A lysine in a surface loop stands out at this site on an RNA-binding protein from Bacteroidota, offering a positive charge beside a patch of aliphatic side chains. The binder is a nanobody (VHH). All structures and binding effects here come from evaluating computer-built interfaces, and none has been measured.

Target: MEFSLQGKPHIELNKLLKLLSIAESGGAANQMISDGHILRNSKIETRKRCKLIIGDVIAIQDQDVTILITT

Starting nanobody: EVQLLESGGGEVQPGGSLRLSCAASGFTIGDNLMSWYRQAPGKQREWVSTIDSDGHIAYAESVKGRFTISRDNAKNTLYLQMSSLRAEDTAVYYCATIMPVISGGRVIRAKIYWGQGTLVTVKP

A model of the two together, with the target as the first chain:
């Protein structure tokens, strides 16, 4: 699926997960990230507030979801 | 051409152990993310474990502490050491890699490459 930044320079990873209801809370999002369940650009991403920009590919491994960050 | 070939599946008693192998060709596993997935009959494919190019490792909660992912870069081979096997571990196991698809200098999607799978049966 795609997520448009709509002119913003970035979105934080934990906020993206909460916004898309992949995580039910900010705490749940942070736990998923710290447990290594989230990929950014084919690497495990553990930085909870990682700034995501256009062209970033996010994968949620245990939910089989892939997100492309777009304009 | 990216190719992945799993082996090492078979029948095992509960509490037993197996080691799965995934021979890779057409790319270098040490430079890429490698994952194991599994699919039980009548169920959706589920993620099991990942090792990335930096050597960071993650496991699904259902296998943590029982399964160990590893690789041998010299043999271009991914492994999954499975122990304390349970009936719910019965599935076809797949290795996979995720690669970006680039067009016009941009990443436009990710593509997952799959192996053919190897069957693991844990007897009741």
């Amino acid at each position: 699926m795609e997520f448009s930044l709509q002119g913003k320079p970035h979105i934080e990873l934990n906020k993206l997960l909460k916004l898309l209801s992949i995580a039910e809370s900010g705490g749940a999002a942070n736990q998923m990230i710290s447990d290594g369940h989230i990929l950014r650009n084919s690497k495990i991403e553990t930085r909870k507030r990682c700034k995501l920009i256009i062209g970033d590919v996010i994968a949620i491994q245990d939910q089989d979801v892939t997100i492309l960050i777009t304009t | 051409e990216v190719q992945l070939l799993e082996s090492g599946g078979g029948e095992v008693q509960p509490g037993g152990s197996l080691r799965l192998s995934c021979a890779a060709s057409g790319f270098t596993i040490g430079d890429n993310l490698m994952s194991w997935y599994r699919q039980a009959p009548g169920k959706q494919r589920e993620w099991v474990s990942t090792i990335d190019s930096d050597g960071h490792i993650a496991y699904a909660e259902s296998v943590k502490g029982r399964f160990t992912i590893s690789r041998d870069n010299a043999k271009n081979t991914l492994y999954l050491q499975m122990s304390s096997l349970r009936a719910e571990d019965t599935a076809v196991y797949y290795c996979a890699t995720i690669m970006p698809v680039i067009s016009g200098g941009r990443v436009i999607r990710a593509k997952i490459y799959w192996g053919q799978g190897t069957l693991v049966t844990v007897k009741p």

Numbering runs sequentially along each chain and follows no antibody scheme. The lysine, target Lys43, meets Asp52 and Asp54 of the nanobody's CDR2. Nearby, CDR1 Leu33 rests on target Leu39 and Ser42, while framework Trp47 covers target His37, Gln61 and Asp62. Every mutation is in the nanobody, and each mutant is compared with the template, meaning the best design so far.

## Mutant 1: V107P+R109G

With V107P+R109G in CDR3, predicted binding is improved. Both positions only graze the target, before and after: they lose touch with target Leu68, and both now lie near target Val57. Such light contacts explain little, though proline and glycine may suit the loop's shape. This mutant becomes the template.

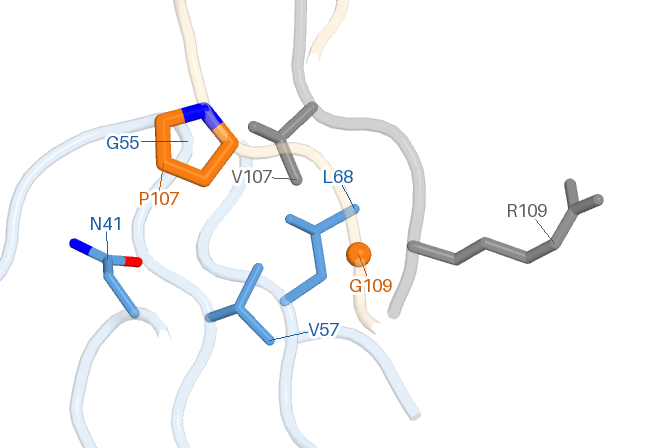
V107P+R109G, with old side chains in gray, new ones in orange, and target Asn41, Gly55, Val57 and Leu68 in blue. Here and below, any dashes link polar atoms that lie close in one sampled model; the text counts only contacts that most of the models share.

## Mutant 2: A58R+I108W

A58R+I108W ranks far lower. In the template, CDR2 Ala58 sits against target Gly36, and CDR3 Ile108 skims target Val57 and Leu68. The mutant cannot be placed reliably on the target. Arginine may not fit where a methyl group did, but the tryptophan could also be responsible.

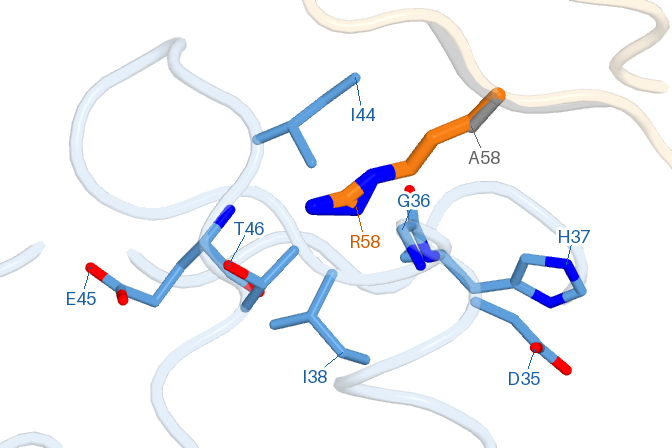
A58R laid onto the template's pose, near target Asp35, Gly36, His37 and Ile44.

## Mutant 3: H56K

Predicted affinity rises with H56K in CDR2. Lysine lies against target Ile44 just as histidine did, so the contacts offer no clear reason. Its flexible methylene chain may simply fit the isoleucine better. Lys56 is carried forward.

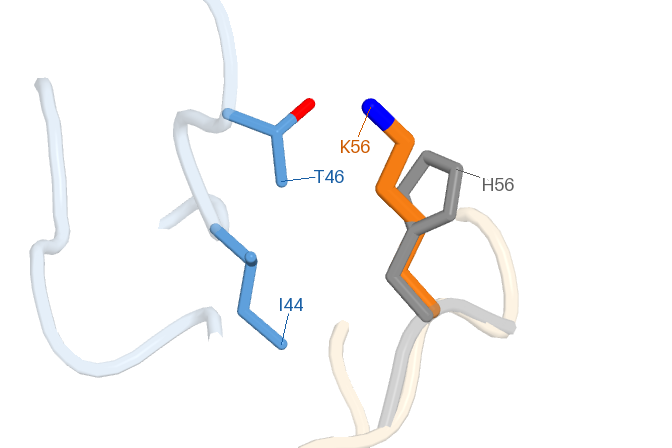
H56K beside target Ile44 and Thr46.

## Mutant 4: D52G

D52G sharply reduces predicted binding. Asp52 nestles against target Lys43 and Ile44 and hydrogen-bonds to the Ile44 backbone. Glycine has no side chain to do this, and no dependable binding mode emerges, suggesting that the aspartate anchors CDR2 to the target loop.

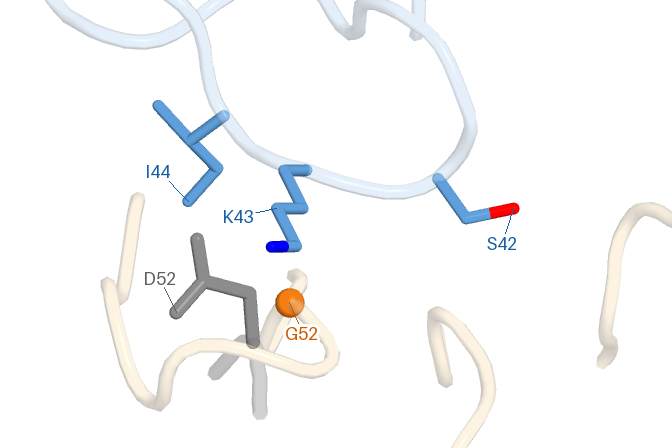
D52G facing target Ser42, Lys43 and Ile44.

## Mutant 5: T50N+S53E

The calculation strongly disfavors the CDR2 pair T50N+S53E. Thr50 contacts and hydrogen-bonds to target Gln61, whereas Ser53 only brushes target Lys43. With both replaced, the docking becomes uncertain. Losing threonine's compact polar fit is a plausible cause, although neither mutation is tested alone.

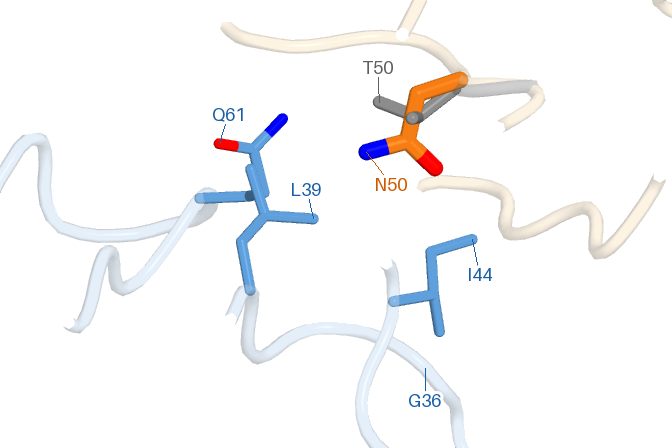
T50N among target Gly36, Leu39, Ile44 and Gln61.

## Mutant 6: T50R+D52V

Predicted affinity falls steeply for T50R+D52V. The pair removes the hydroxyl that bonds to target Gln61 and the carboxylate that bonds to the target Ile44 backbone, and the model finds no convincing complex. Arginine may be too long here, and valine's side chain cannot hydrogen-bond.

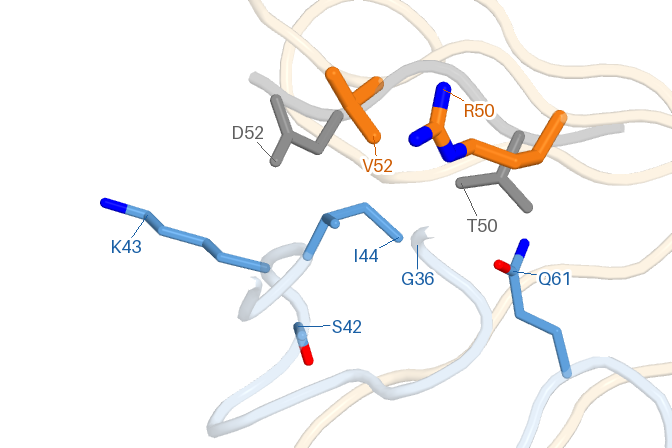
T50R+D52V with target Lys43, Ile44 and Gln61.

## Mutant 7: D52F

D52F ranks far below the template, with no trustworthy placement on the target. Phenylalanine offers plenty of hydrophobic surface but cannot replace aspartate's hydrogen bond to the target Ile44 backbone. Since glycine also fares badly, the missing polar group is a likelier common cause than bulk alone.

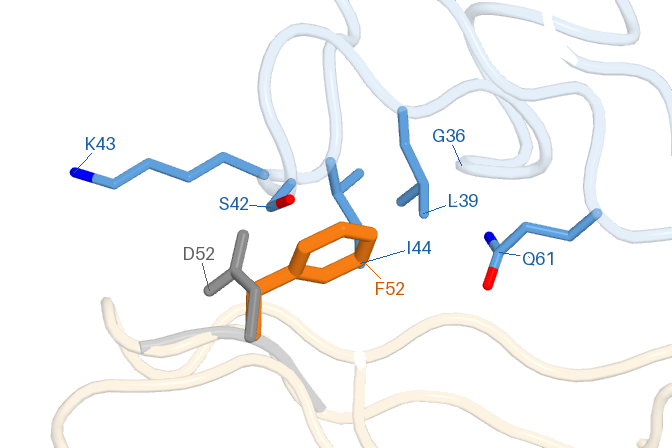
D52F superimposed on the template's pose, near target Leu39, Ser42, Lys43 and Ile44.

## Mutant 8: D54G+R106I

The modelled interface deteriorates greatly with D54G+R106I. Asp54 forms a salt bridge with target Lys43, while Gly54 keeps no lasting contact. CDR3 position 106 does not engage the target steadily as either residue, so the loss at 54 is the more likely explanation.

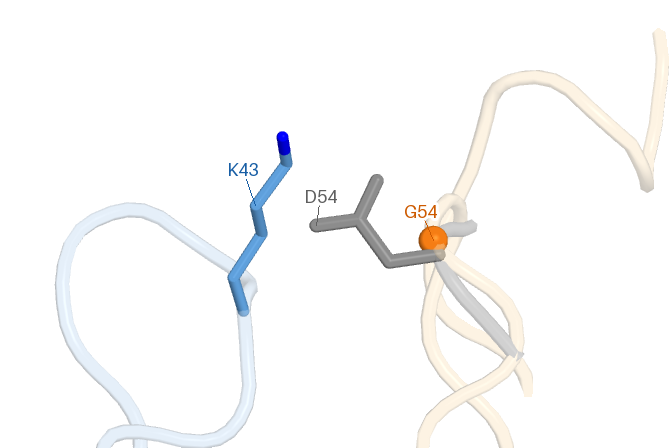
D54G next to target Lys43.

## Mutant 9: L33F+I108V

L33F+I108V leaves predicted binding much reduced. Phe33 covers target Leu39 and Ser42 as leucine did, and position 108 stays peripheral. Nanobody Ser35 even gains a hydrogen bond to target Gln61, and nanobody Arg45 a salt bridge to target Asp64. The contacts do not account for this drop.

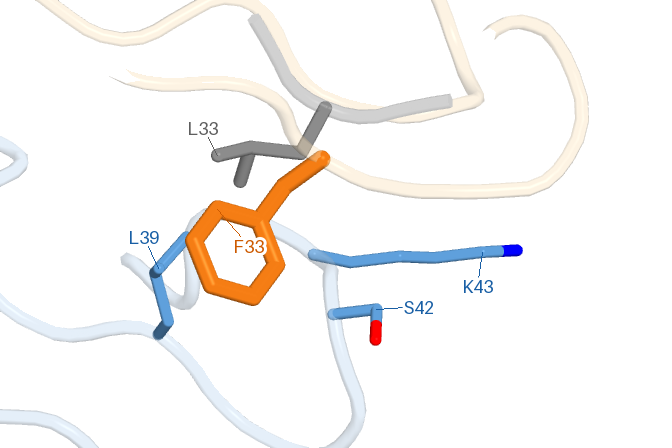
L33F against target Leu39, Ser42 and Lys43.

## Mutant 10: D54N+I108L

D54N+I108L ranks lower. Asn54 still leans on target Lys43, but its neutral amide cannot form the salt bridge. Leu108, like isoleucine, makes only glancing contact. Read alongside the glycine mutant, this suggests that both packing and charge matter at 54, though each comparison includes a second mutation.

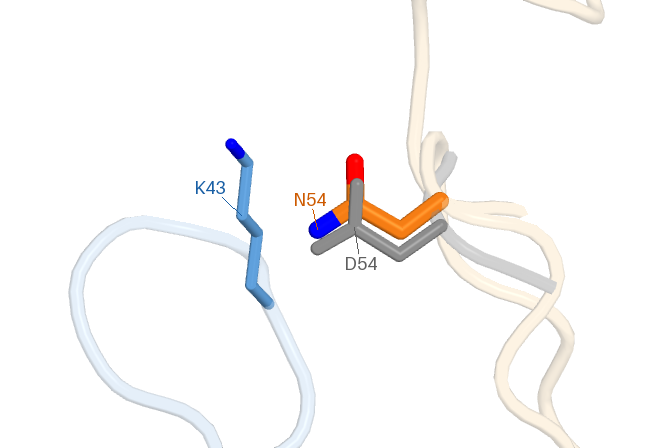
D54N alongside target Lys43.

## Mutant 11: I98L+I112R

Predicted affinity rises substantially with I98L+I112R in CDR3. Ile112 has no persistent target contact, whereas Arg112 reaches the backbone of target Ile60 and hydrogen-bonds to it. Leu98 remains in light contact with target Leu39 and Ser42 and now brushes Ala59 too.

Elsewhere, framework Tyr37 settles against target Gln61 and bonds to its backbone, while nanobody Trp47 loses its bond to that residue. Nanobody Lys56 gains a hydrogen bond to target Thr46. The interface appears to adjust as a whole, and both mutations enter the template.

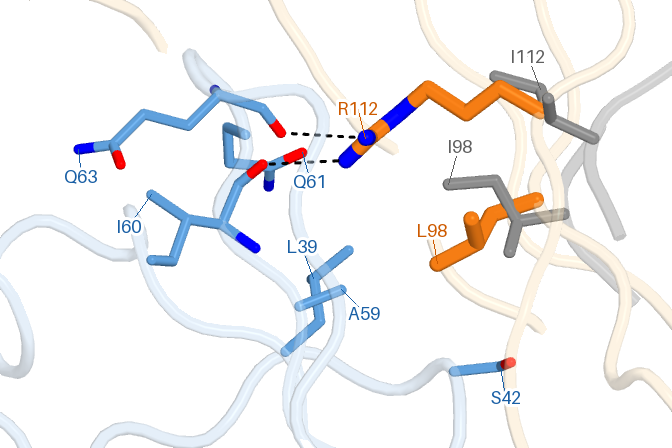
I98L+I112R with target Leu39, Ser42, Ala59, Ile60 and Gln61.

## Mutant 12: S53Q+A110N

S53Q+A110N is disfavored by the calculation. Both positions go from marginal contact to hydrogen bonding with target Ser42, and Gln53 also lies against target Lys43. Nanobody Trp47 regains its bond to target Gln61, and nanobody Lys64 pairs with target Asp35. However, nanobody Leu33 loses its packing against target Ser42, and Arg112 its bond to target Ile60. These losses may outweigh the additions.

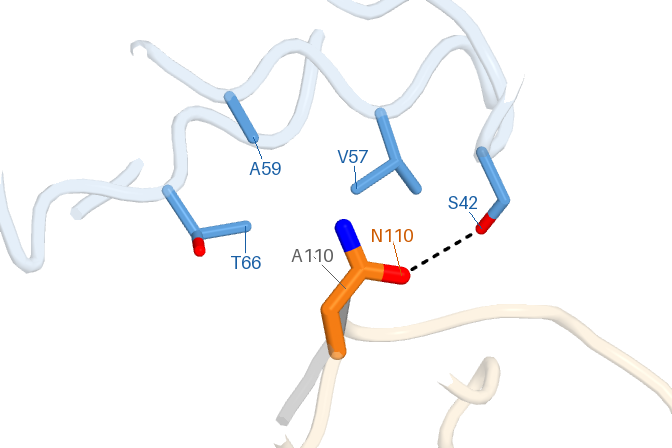
A110N near target Ser42, Val57, Ala59 and Thr66.

## Mutant 13: S35N+K56R

For S35N+K56R, predicted binding is reduced. CDR1 Asn35 turns a faint contact with target Gln61 into a hydrogen bond. Arg56 stays on target Ile44 but gives up lysine's packing and hydrogen bond with target Thr46, perhaps because the broader guanidinium fits less well. Nanobody Arg112 again loses its backbone partner.

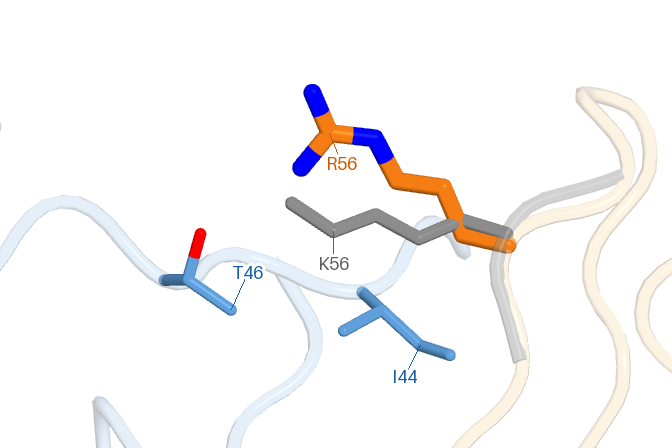
K56R beside target Ile44 and Thr46.

## Mutant 14: R112Q

R112Q causes a large fall in predicted affinity, and the nanobody's position on the target becomes uncertain. Glutamine can donate hydrogen bonds, but it is shorter than arginine and uncharged, so it may be unable to reach and hold the target Ile60 backbone.

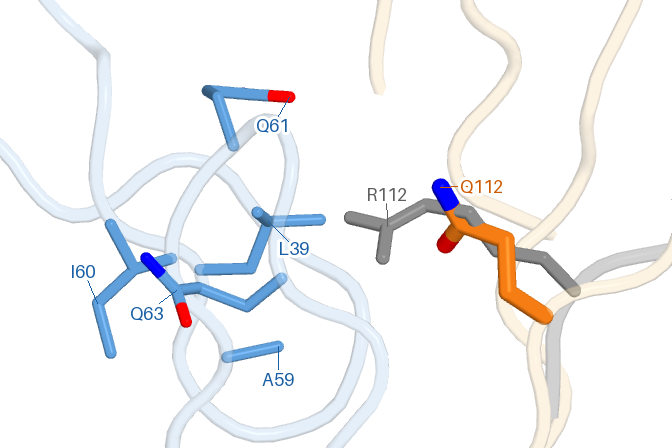
R112Q near target Ala59, Ile60, Gln61 and Gln63.

## Mutant 15: D52Y

D52Y is heavily disfavored and yields no reliable complex. In the current template, Asp52 still touches target Lys43 and bonds to the Ile44 backbone. Tyrosine has a polar group, but at the far end of a ring it is probably misplaced for that short-range bond.

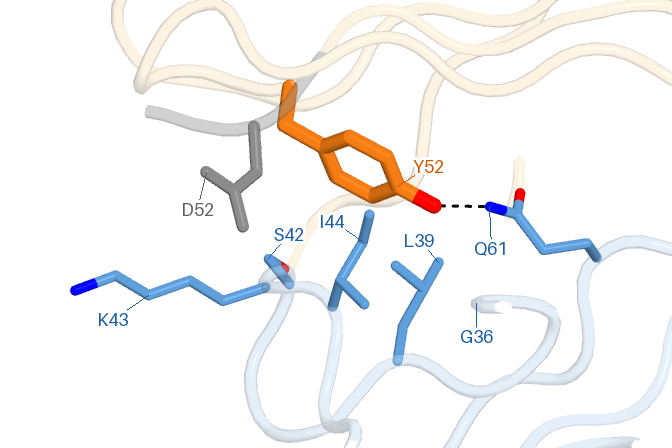
D52Y facing target Ser42, Lys43 and Ile44.

## Mutant 16: D52Y+A110L

D52Y+A110L also ranks far lower. CDR3 Ala110 lightly touches target Val57 and Thr66, and enlarging it to leucine does not restore a well-defined binding mode. The tyrosine alone produces a similar outcome, so little can be concluded about Leu110.

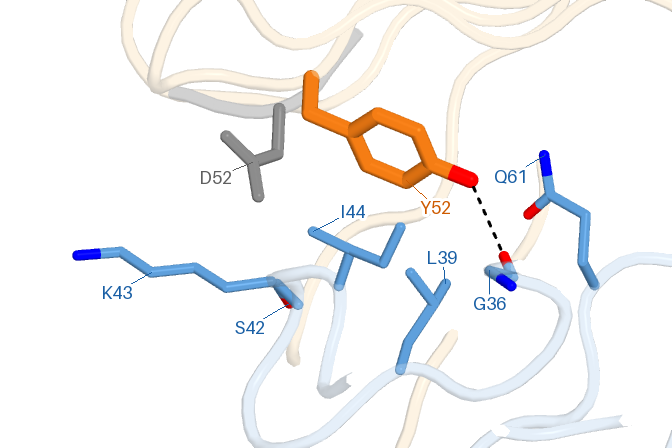
D52Y in the double mutant, with target Leu39, Ser42, Lys43 and Ile44.

## Mutant 17: R112S

With R112S, the modelled interface deteriorates severely. Serine makes no stable target contact, so the bond to target Ile60 disappears. Nanobody Tyr37 also loses its packing against target Gln61, and Lys56 its bond to target Thr46, while Trp47 bonds to target Gln61 again. Since Leu98 is still present, Arg112 probably supplies much of the gain seen with I98L+I112R.

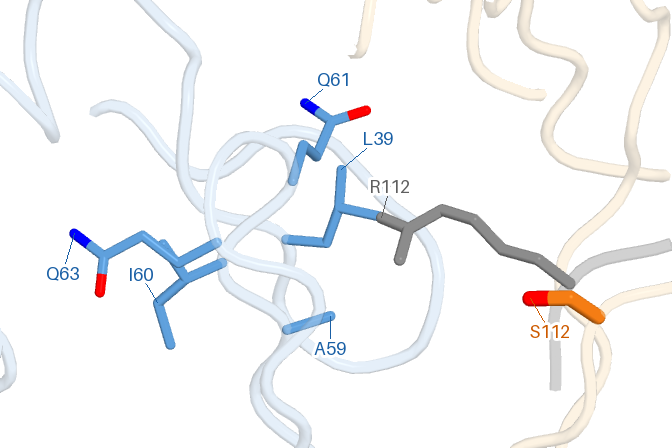
R112S near target Ala59, Ile60, Gln61 and Gln63.

## The final template and what the target wants

The best design is mutant 11, which carries H56K+I98L+V107P+R109G+I112R. It ranks far higher than the start, and its interface is predicted with confidence.

Final nanobody: EVQLLESGGGEVQPGGSLRLSCAASGFTIGDNLMSWYRQAPGKQREWVSTIDSDGKIAYAESVKGRFTISRDNAKNTLYLQMSSLRAEDTAVYYCATLMPVISGGRPIGAKRYWGQGTLVTVKP

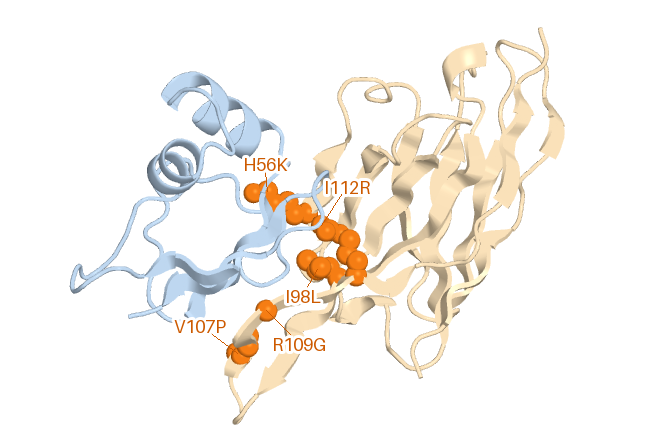
The whole final complex, with the target in pale blue, the nanobody in pale orange and side chains that differ from the start as orange spheres.

The predictions favor short acidic side chains at the target's lysine loop: Asp52 to bond with the target Ile44 backbone, and Asp54 to pair with target Lys43. They favor long basic side chains elsewhere, with Arg112 reaching the target Ile60 backbone and Lys56 spanning target Ile44 and Thr46.

Around target Gln61, the preferred design keeps a small hydroxyl-bearing Thr50 and the framework aromatics Tyr37 and Trp47, though the aromatics are never varied. It also keeps Leu33 against target Leu39 and Ser42, and a small Ala58 against target Gly36. The evidence at 33, 50 and 58 comes only from double mutants.

The calculations argue against replacing Asp52 with glycine or an aromatic, neutralizing Asp54 or shortening Arg112, and more tentatively against extra bulk at 33, 50 and 58. They also disfavor mutants that add hydrogen bonds at the expense of the one between nanobody Arg112 and the target backbone.